# Side-chain choices in a minibinder for a four-helix bundle

A tyrosine exposed on one helix is the landmark of this site, which lies on a four-helix bundle protein from the PVC group. Acidic residues sit near it, while arginines mark the far end. All structures and binding outcomes here were computed, not measured.

Target sequence: MTIRRFEEIEGWQLARELTTQVYAVATRGAFAKDFGLRDQITRASGSAMHNIAEGFDGGSNAEFVKFLRYSQRSCSEVQSQLYVALDQSYISQDEFESIYEQAGKTHAKVGGFIRYLLRTKNQEP

Starting binder: SEALRAEIRMLEELIDFLQKNKGNVEEYARKKGRNATGLVARIAESIEATKAELARVQRELAAQ

Predicted complex (target, then binder):
Amino acid sequence: MTIRRFEEIEGWQLARELTTQVYAVATRGAFAKDFGLRDQITRASGSAMHNIAEGFDGGSNAEFVKFLRYSQRSCSEVQSQLYVALDQSYISQDEFESIYEQAGKTHAKVGGFIRYLLRTKNQEP
Amino acid sequence: SEALRAEIRMLEELIDFLQKNKGNVEEYARKKGRNATGLVARIAESIEATKAELARVQRELAAQ
């Protein structure tokens, strides 16, 4: 493995972009005043990032995979919460679609990284 | 091999995830009278790409 810091992980970079998009909508207008939903969705997007970083600094690839799975679940949580934000008219259709897709891409990229780790682990003596 | 079988399971999980995403978006759009054709098409493209990768890994496993 040539990755020396978690910032180099593509899944983390995509999760950071997801978080950026979430904060951009959650801190404006009526959304910003719904403290409950705002806190939930920003925490979920942040967790997608932070679980990757936490898993990277863990002790084993098996532990890392567990944290990467938590990151994937956080992406799904964001997607679920976006329906509420759209239902309340806190975000536009375009914003819903952009963030929904970013969460899906992050989930998929993290899955690809898990697959990479599984190949690397099984090839070690 | 165990690694390739694990990858197959993970690709199948991703396909299931994307299919649920697509279905949920379609149902939401239908109930709300919204047009989500662009997003649905991009999810469908991801499903097909993932199915192609699954087939590739399945062929790799069969060659062992």

The 64-residue binder had two helices joined by a loop. Helix 1 ran from the target's R115 and R119 past that tyrosine, Y100, to Y83 and D87, with helix 2 returning alongside. Each step made one substitution in the incumbent, the best design so far.

## 1. L39→K

L39→K, in binder helix 2, was predicted to weaken binding greatly and was dropped. Leucine had rested against the target's E97 and Y100, whereas the lysine variant could not be placed reliably. Despite the acids nearby, this position probably needs a nonpolar side chain against the tyrosine ring.

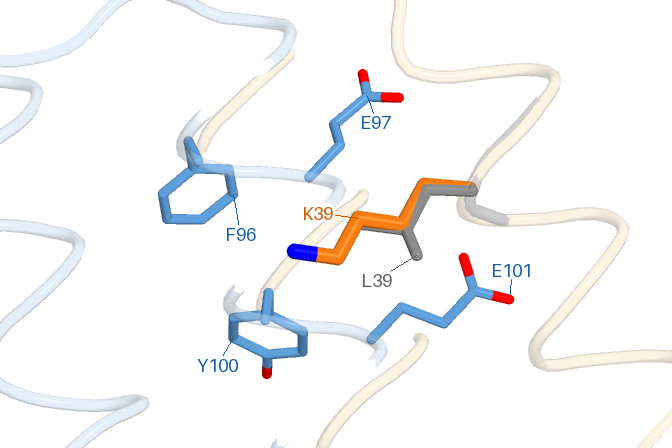
L39→K overlaid on the earlier design's pose, with the old side chain gray, the new one orange and target F96, E97, Y100 and E101 blue. Throughout, dashed lines are the polar contacts of just the one model drawn; a bond that most other predictions lack is treated as absent in the text.

## 2. E13→Y

E13→Y, in helix 1, brought a large predicted loss, so glutamate stayed. It had formed a salt bridge with target R69, and the variant had no dependable binding geometry. A neutral ring cannot replace that charge pairing, and its bulk may also have interfered.

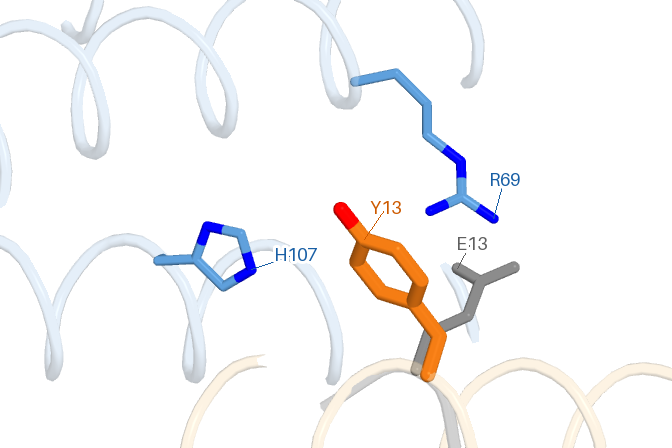
E13→Y overlaid on the earlier design's pose, beside target R69 and H107.

## 3. E7→R

The charge reversal E7→R in helix 1 was predicted to weaken binding sharply and was rejected. Arginine still lay against target R115 and R119, but the salt bridge to R119 became a close approach of like charges. The bridges from binder E53 to R115 and binder E60 to R119 also vanished, as did binder M10's contact with target G111. Repulsion seems to have unsettled this whole end.

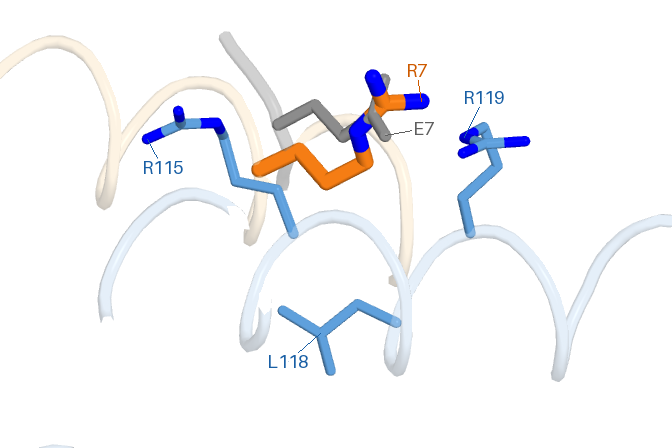
E7→R with target R115, L118 and R119.

## 4. M10→V

M10→V, in helix 1, gave a predicted gain and became the incumbent. Methionine had touched target G111, I114 and R115, and valine kept G111 and R115. Elsewhere, binder A6 reached target L118 and binder F17 reached target Q79. A compact, branched side chain may let the helix settle better than long, flexible methionine does.

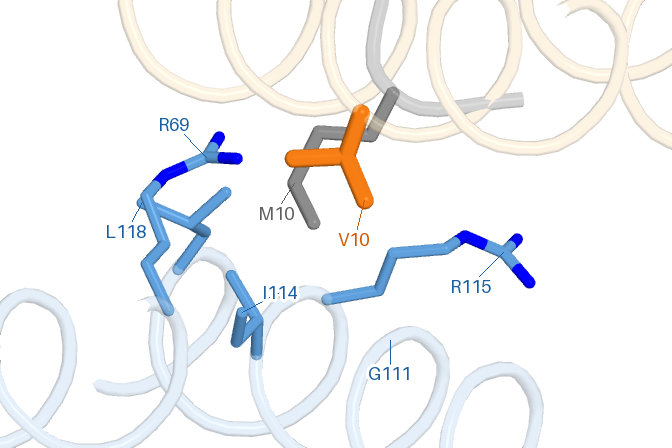
M10→V among target G111, I114, R115 and L118.

## 5. R56→L

R56→L, in helix 2, left predicted binding about the same and was not kept. Arginine had sat near the like-charged target R115, while leucine made no lasting contact. That repulsion apparently cost little.

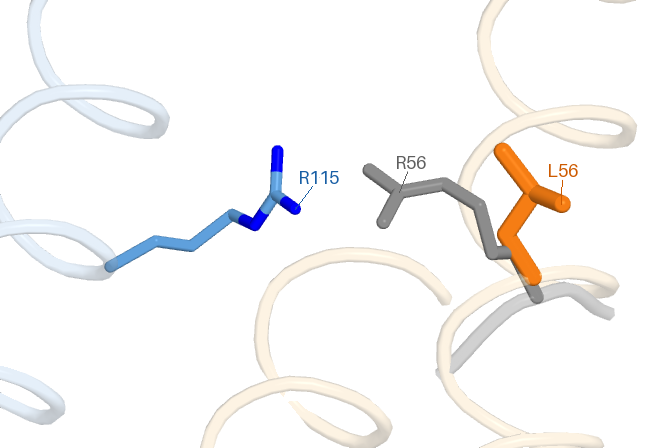
R56→L near target R115.

## 6. F17→Y

F17→Y, in helix 1, was predicted to strengthen binding and was carried forward with V10. The ring stayed against target G104 and H107, and its simple contact with Q79 became a hydrogen bond. A glutamine amide is a natural partner for a hydroxyl, which plausibly explains the gain.

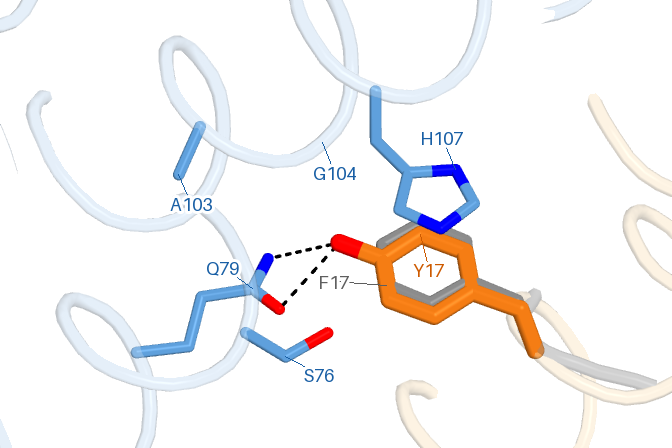
F17→Y with target Q79, G104 and H107.

## 7. A36→M

The loop substitution A36→M produced a predicted gain and joined the incumbent. Alanine had only grazed target Q93 and E97, but methionine lay against Q93 and F96. The longer side chain probably covered nonpolar surface that a methyl group could not reach.

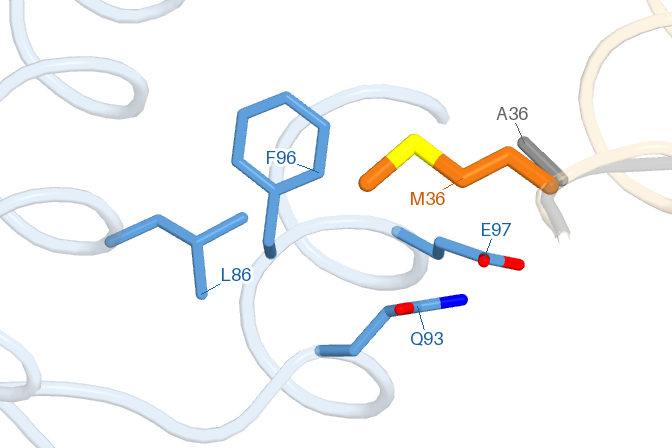
A36→M beside target L86, Q93, F96 and E97.

## 8. V25→F

V25→F, in helix 1, caused a large predicted loss and was discarded. Valine had touched target Y100, with its backbone hydrogen-bonded to target Y83. Phenylalanine leaned on Y83 and F96 instead. Binder L39 exchanged target Y100 for E101, and binder R34 lost its hold on target Q93. The ring was probably too large to fit without displacing its neighbours.

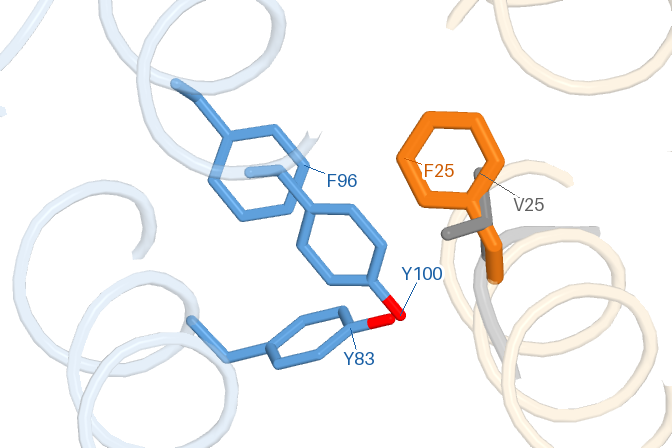
V25→F among target Y83, F96 and Y100.

## 9. E60→D

Shortening an acid in helix 2 with E60→D made no appreciable predicted difference, and the incumbent stood. The salt bridge to target R119 disappeared with nothing in its place, suggesting that this pairing near the binder's end contributed little.

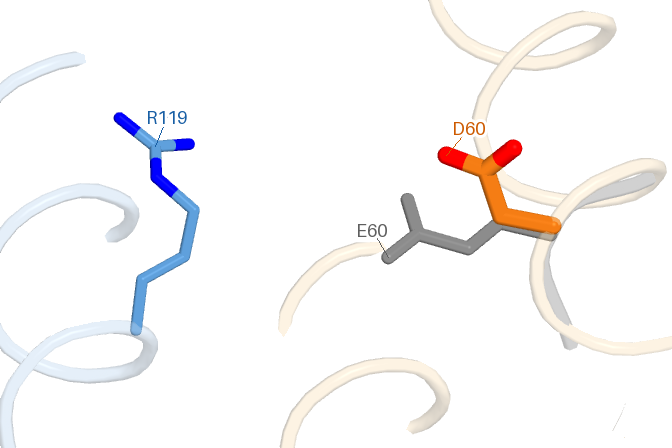
E60→D near target R119.

## 10. V10→L

V10→L was predicted to be neutral, so valine remained. Leucine kept target R115 and touched I114 in place of G111, while binder A6 lost target L118. Both branched side chains thus served, and the A6 contact alone is unlikely to explain valine's advantage over methionine.

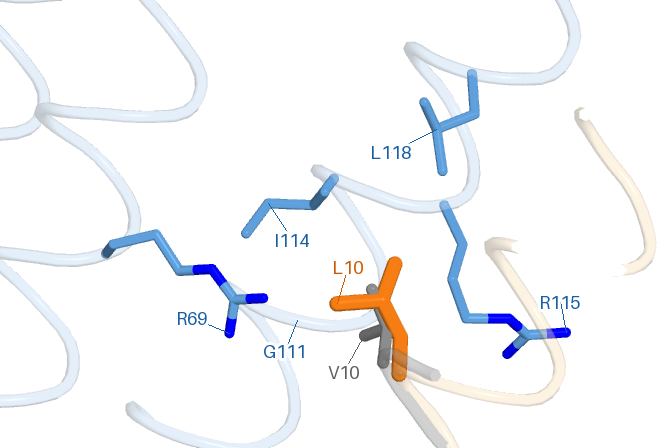
V10→L among target G111, I114, R115 and L118.

## 11. N21→W

N21→W, in helix 1, was predicted to weaken binding severely and was not adopted. Asparagine had both touched and hydrogen-bonded to target Y100. Tryptophan contacted Q79, Y100 and G104, but its hydrogen bond went to Q79. The wider contact apparently could not make up for the lost Y100 bond or the added bulk.

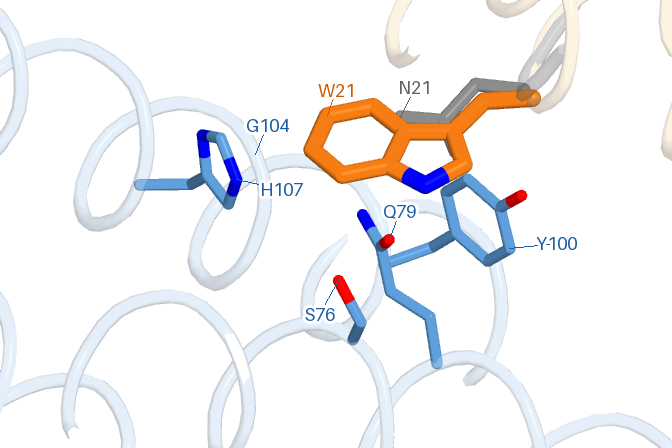
N21→W with target Q79, Y100 and G104.

## 12. Y17→V

Y17→V left predicted binding essentially unchanged, and tyrosine was retained. Valine lost the hydrogen bond to target Q79 and only brushed H107. However, binder N21 now bonded to Q79, and binder L39 reached target E101. Satisfying Q79 may matter more than having a ring here, which would also fit phenylalanine's poorer showing.

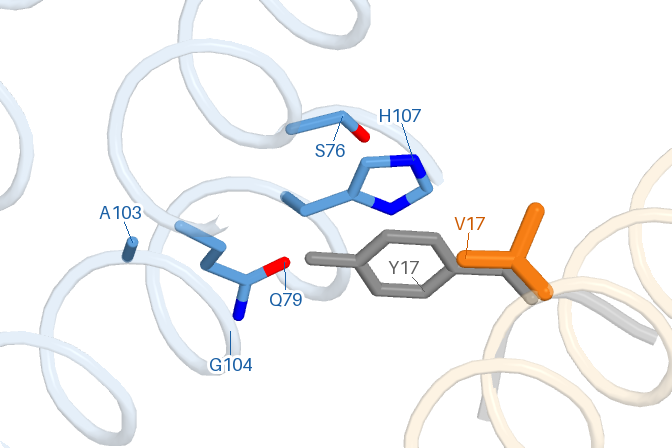
Y17→V with target Q79, G104 and H107.

## 13. A6→R

A6→R, early in helix 1, gave neither a predicted gain nor a loss and was set aside. Both side chains touched target L118, and arginine's charge found no steady partner.

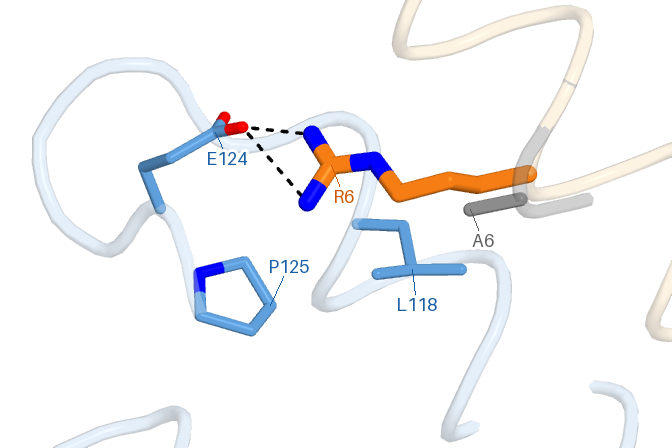
A6→R near target L118, E124 and P125.

## 14. R34→Y

In the loop, R34→Y had little predicted effect, so arginine stayed. Tyrosine preserved the contacts with target L86 and Q93 but not the hydrogen bond to Q93. Binder Y17 gained target G104 and binder M36 gained target E97, while binder R42 lost its salt bridge to E97. These shifts may have balanced out.

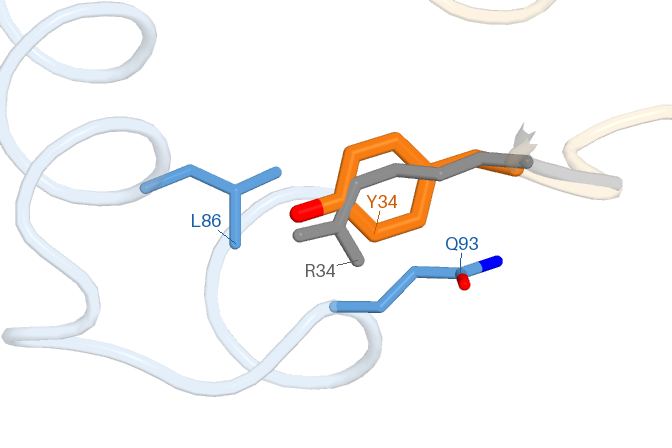
R34→Y beside target L86 and Q93.

## 15. A3→I

Predicted binding held level with A3→I, near the binder's N terminus, and alanine was kept. It had scarcely reached target L118, whereas isoleucine met R119 and N122. Binder N21 also gained a hydrogen bond to target Q79. The contacts do not explain why these additions brought no benefit.

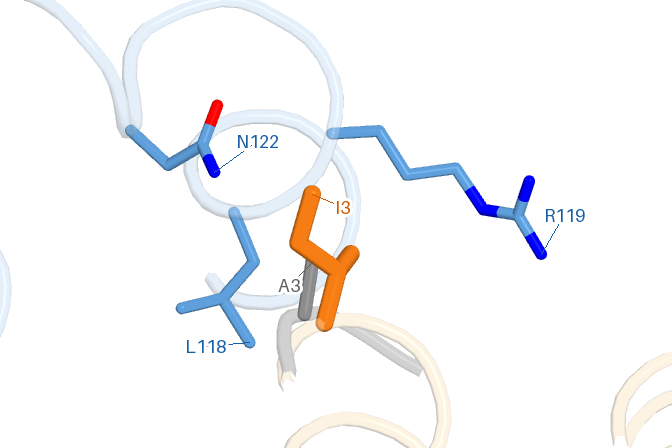
A3→I near target L118, R119 and N122.

## 16. L14→G

L14→G, in helix 1, was predicted to change binding very little and was not carried forward. Leucine's contact with target A108 disappeared, and binder R56 came close to target R115 and R119. Glycine also tends to destabilize helices, so the tolerance has no clear structural explanation.

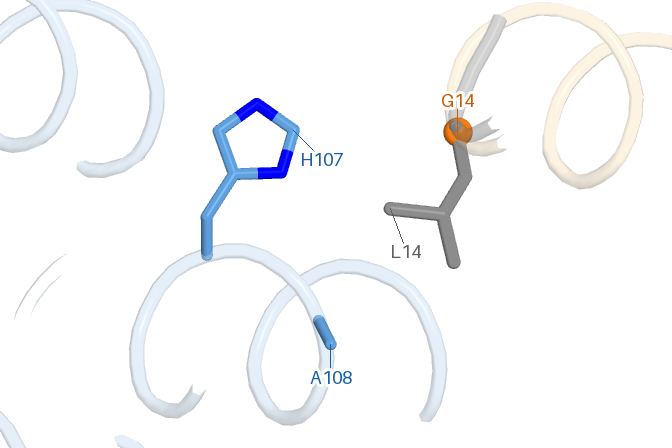
L14→G opposite target H107 and A108.

## 17. M36→F

M36→F roughly matched the incumbent in predicted binding, leaving methionine in place. Phenylalanine kept target Q93 and F96 and added E97. Binder L39 gained target E101, while binder R34 no longer rested against Q93. Either large nonpolar side chain seems able to cover this patch.

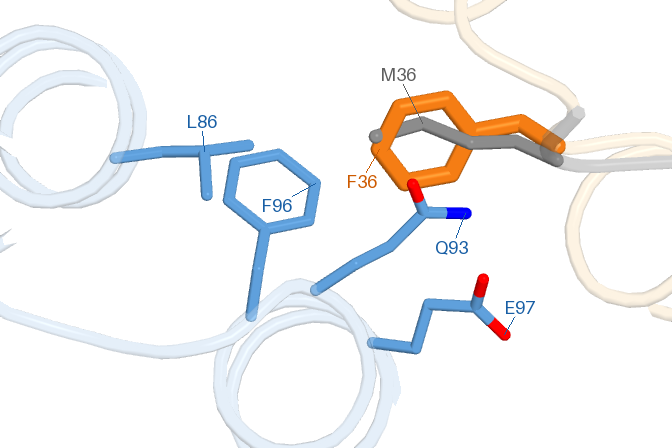
M36→F beside target L86, Q93, F96 and E97.

## 18. N24→Y

N24→Y, in helix 1, was neutral in the predictions and was not kept. Both side chains merely skimmed target Y83, although binder Y17 gained contact with target G104. The position probably lies too far toward the rim for size to matter.

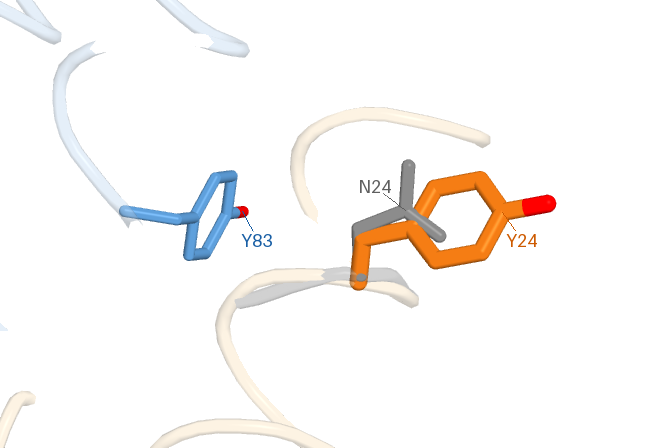
N24→Y near target Y83.

## The best design and what the target wants

The best design in the series carried M10→V, F17→Y and A36→M. It showed a large predicted gain over the start, with a confidently modelled interface.

Final binder: SEALRAEIRVLEELIDYLQKNKGNVEEYARKKGRNMTGLVARIAESIEATKAELARVQRELAAQ

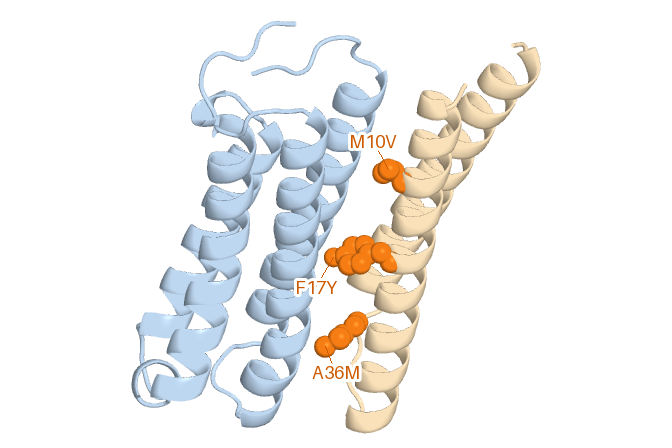
The final complex, with the target pale blue, the binder pale orange and side chains that differ from the start as orange spheres.

Around target Y100, the predictions favor a close fit of modest side chains: a small hydrogen-bonding residue at binder position 21 and aliphatic residues at 25 and 39. At the basic end they favor acids at binder positions 7 and 13, the first facing target R115 and R119 and the second facing R69.

They also favor a branched aliphatic residue at binder position 10, a large nonpolar one at 36 against target F96, and a hydrogen-bond partner for target Q79, such as tyrosine at 17. Binder Y28 and K32 engaged target D87, and binder R42 paired with target E97 and E101, but these were never varied. Binder positions 3, 6, 14, 24, 34, 56 and 60 each tolerated the one substitution tried.

The changes to avoid, by these predictions, are bulky aromatics at binder positions 21 and 25, lysine at 39, a positive charge at 7, and trading the acid at 13 for a neutral ring.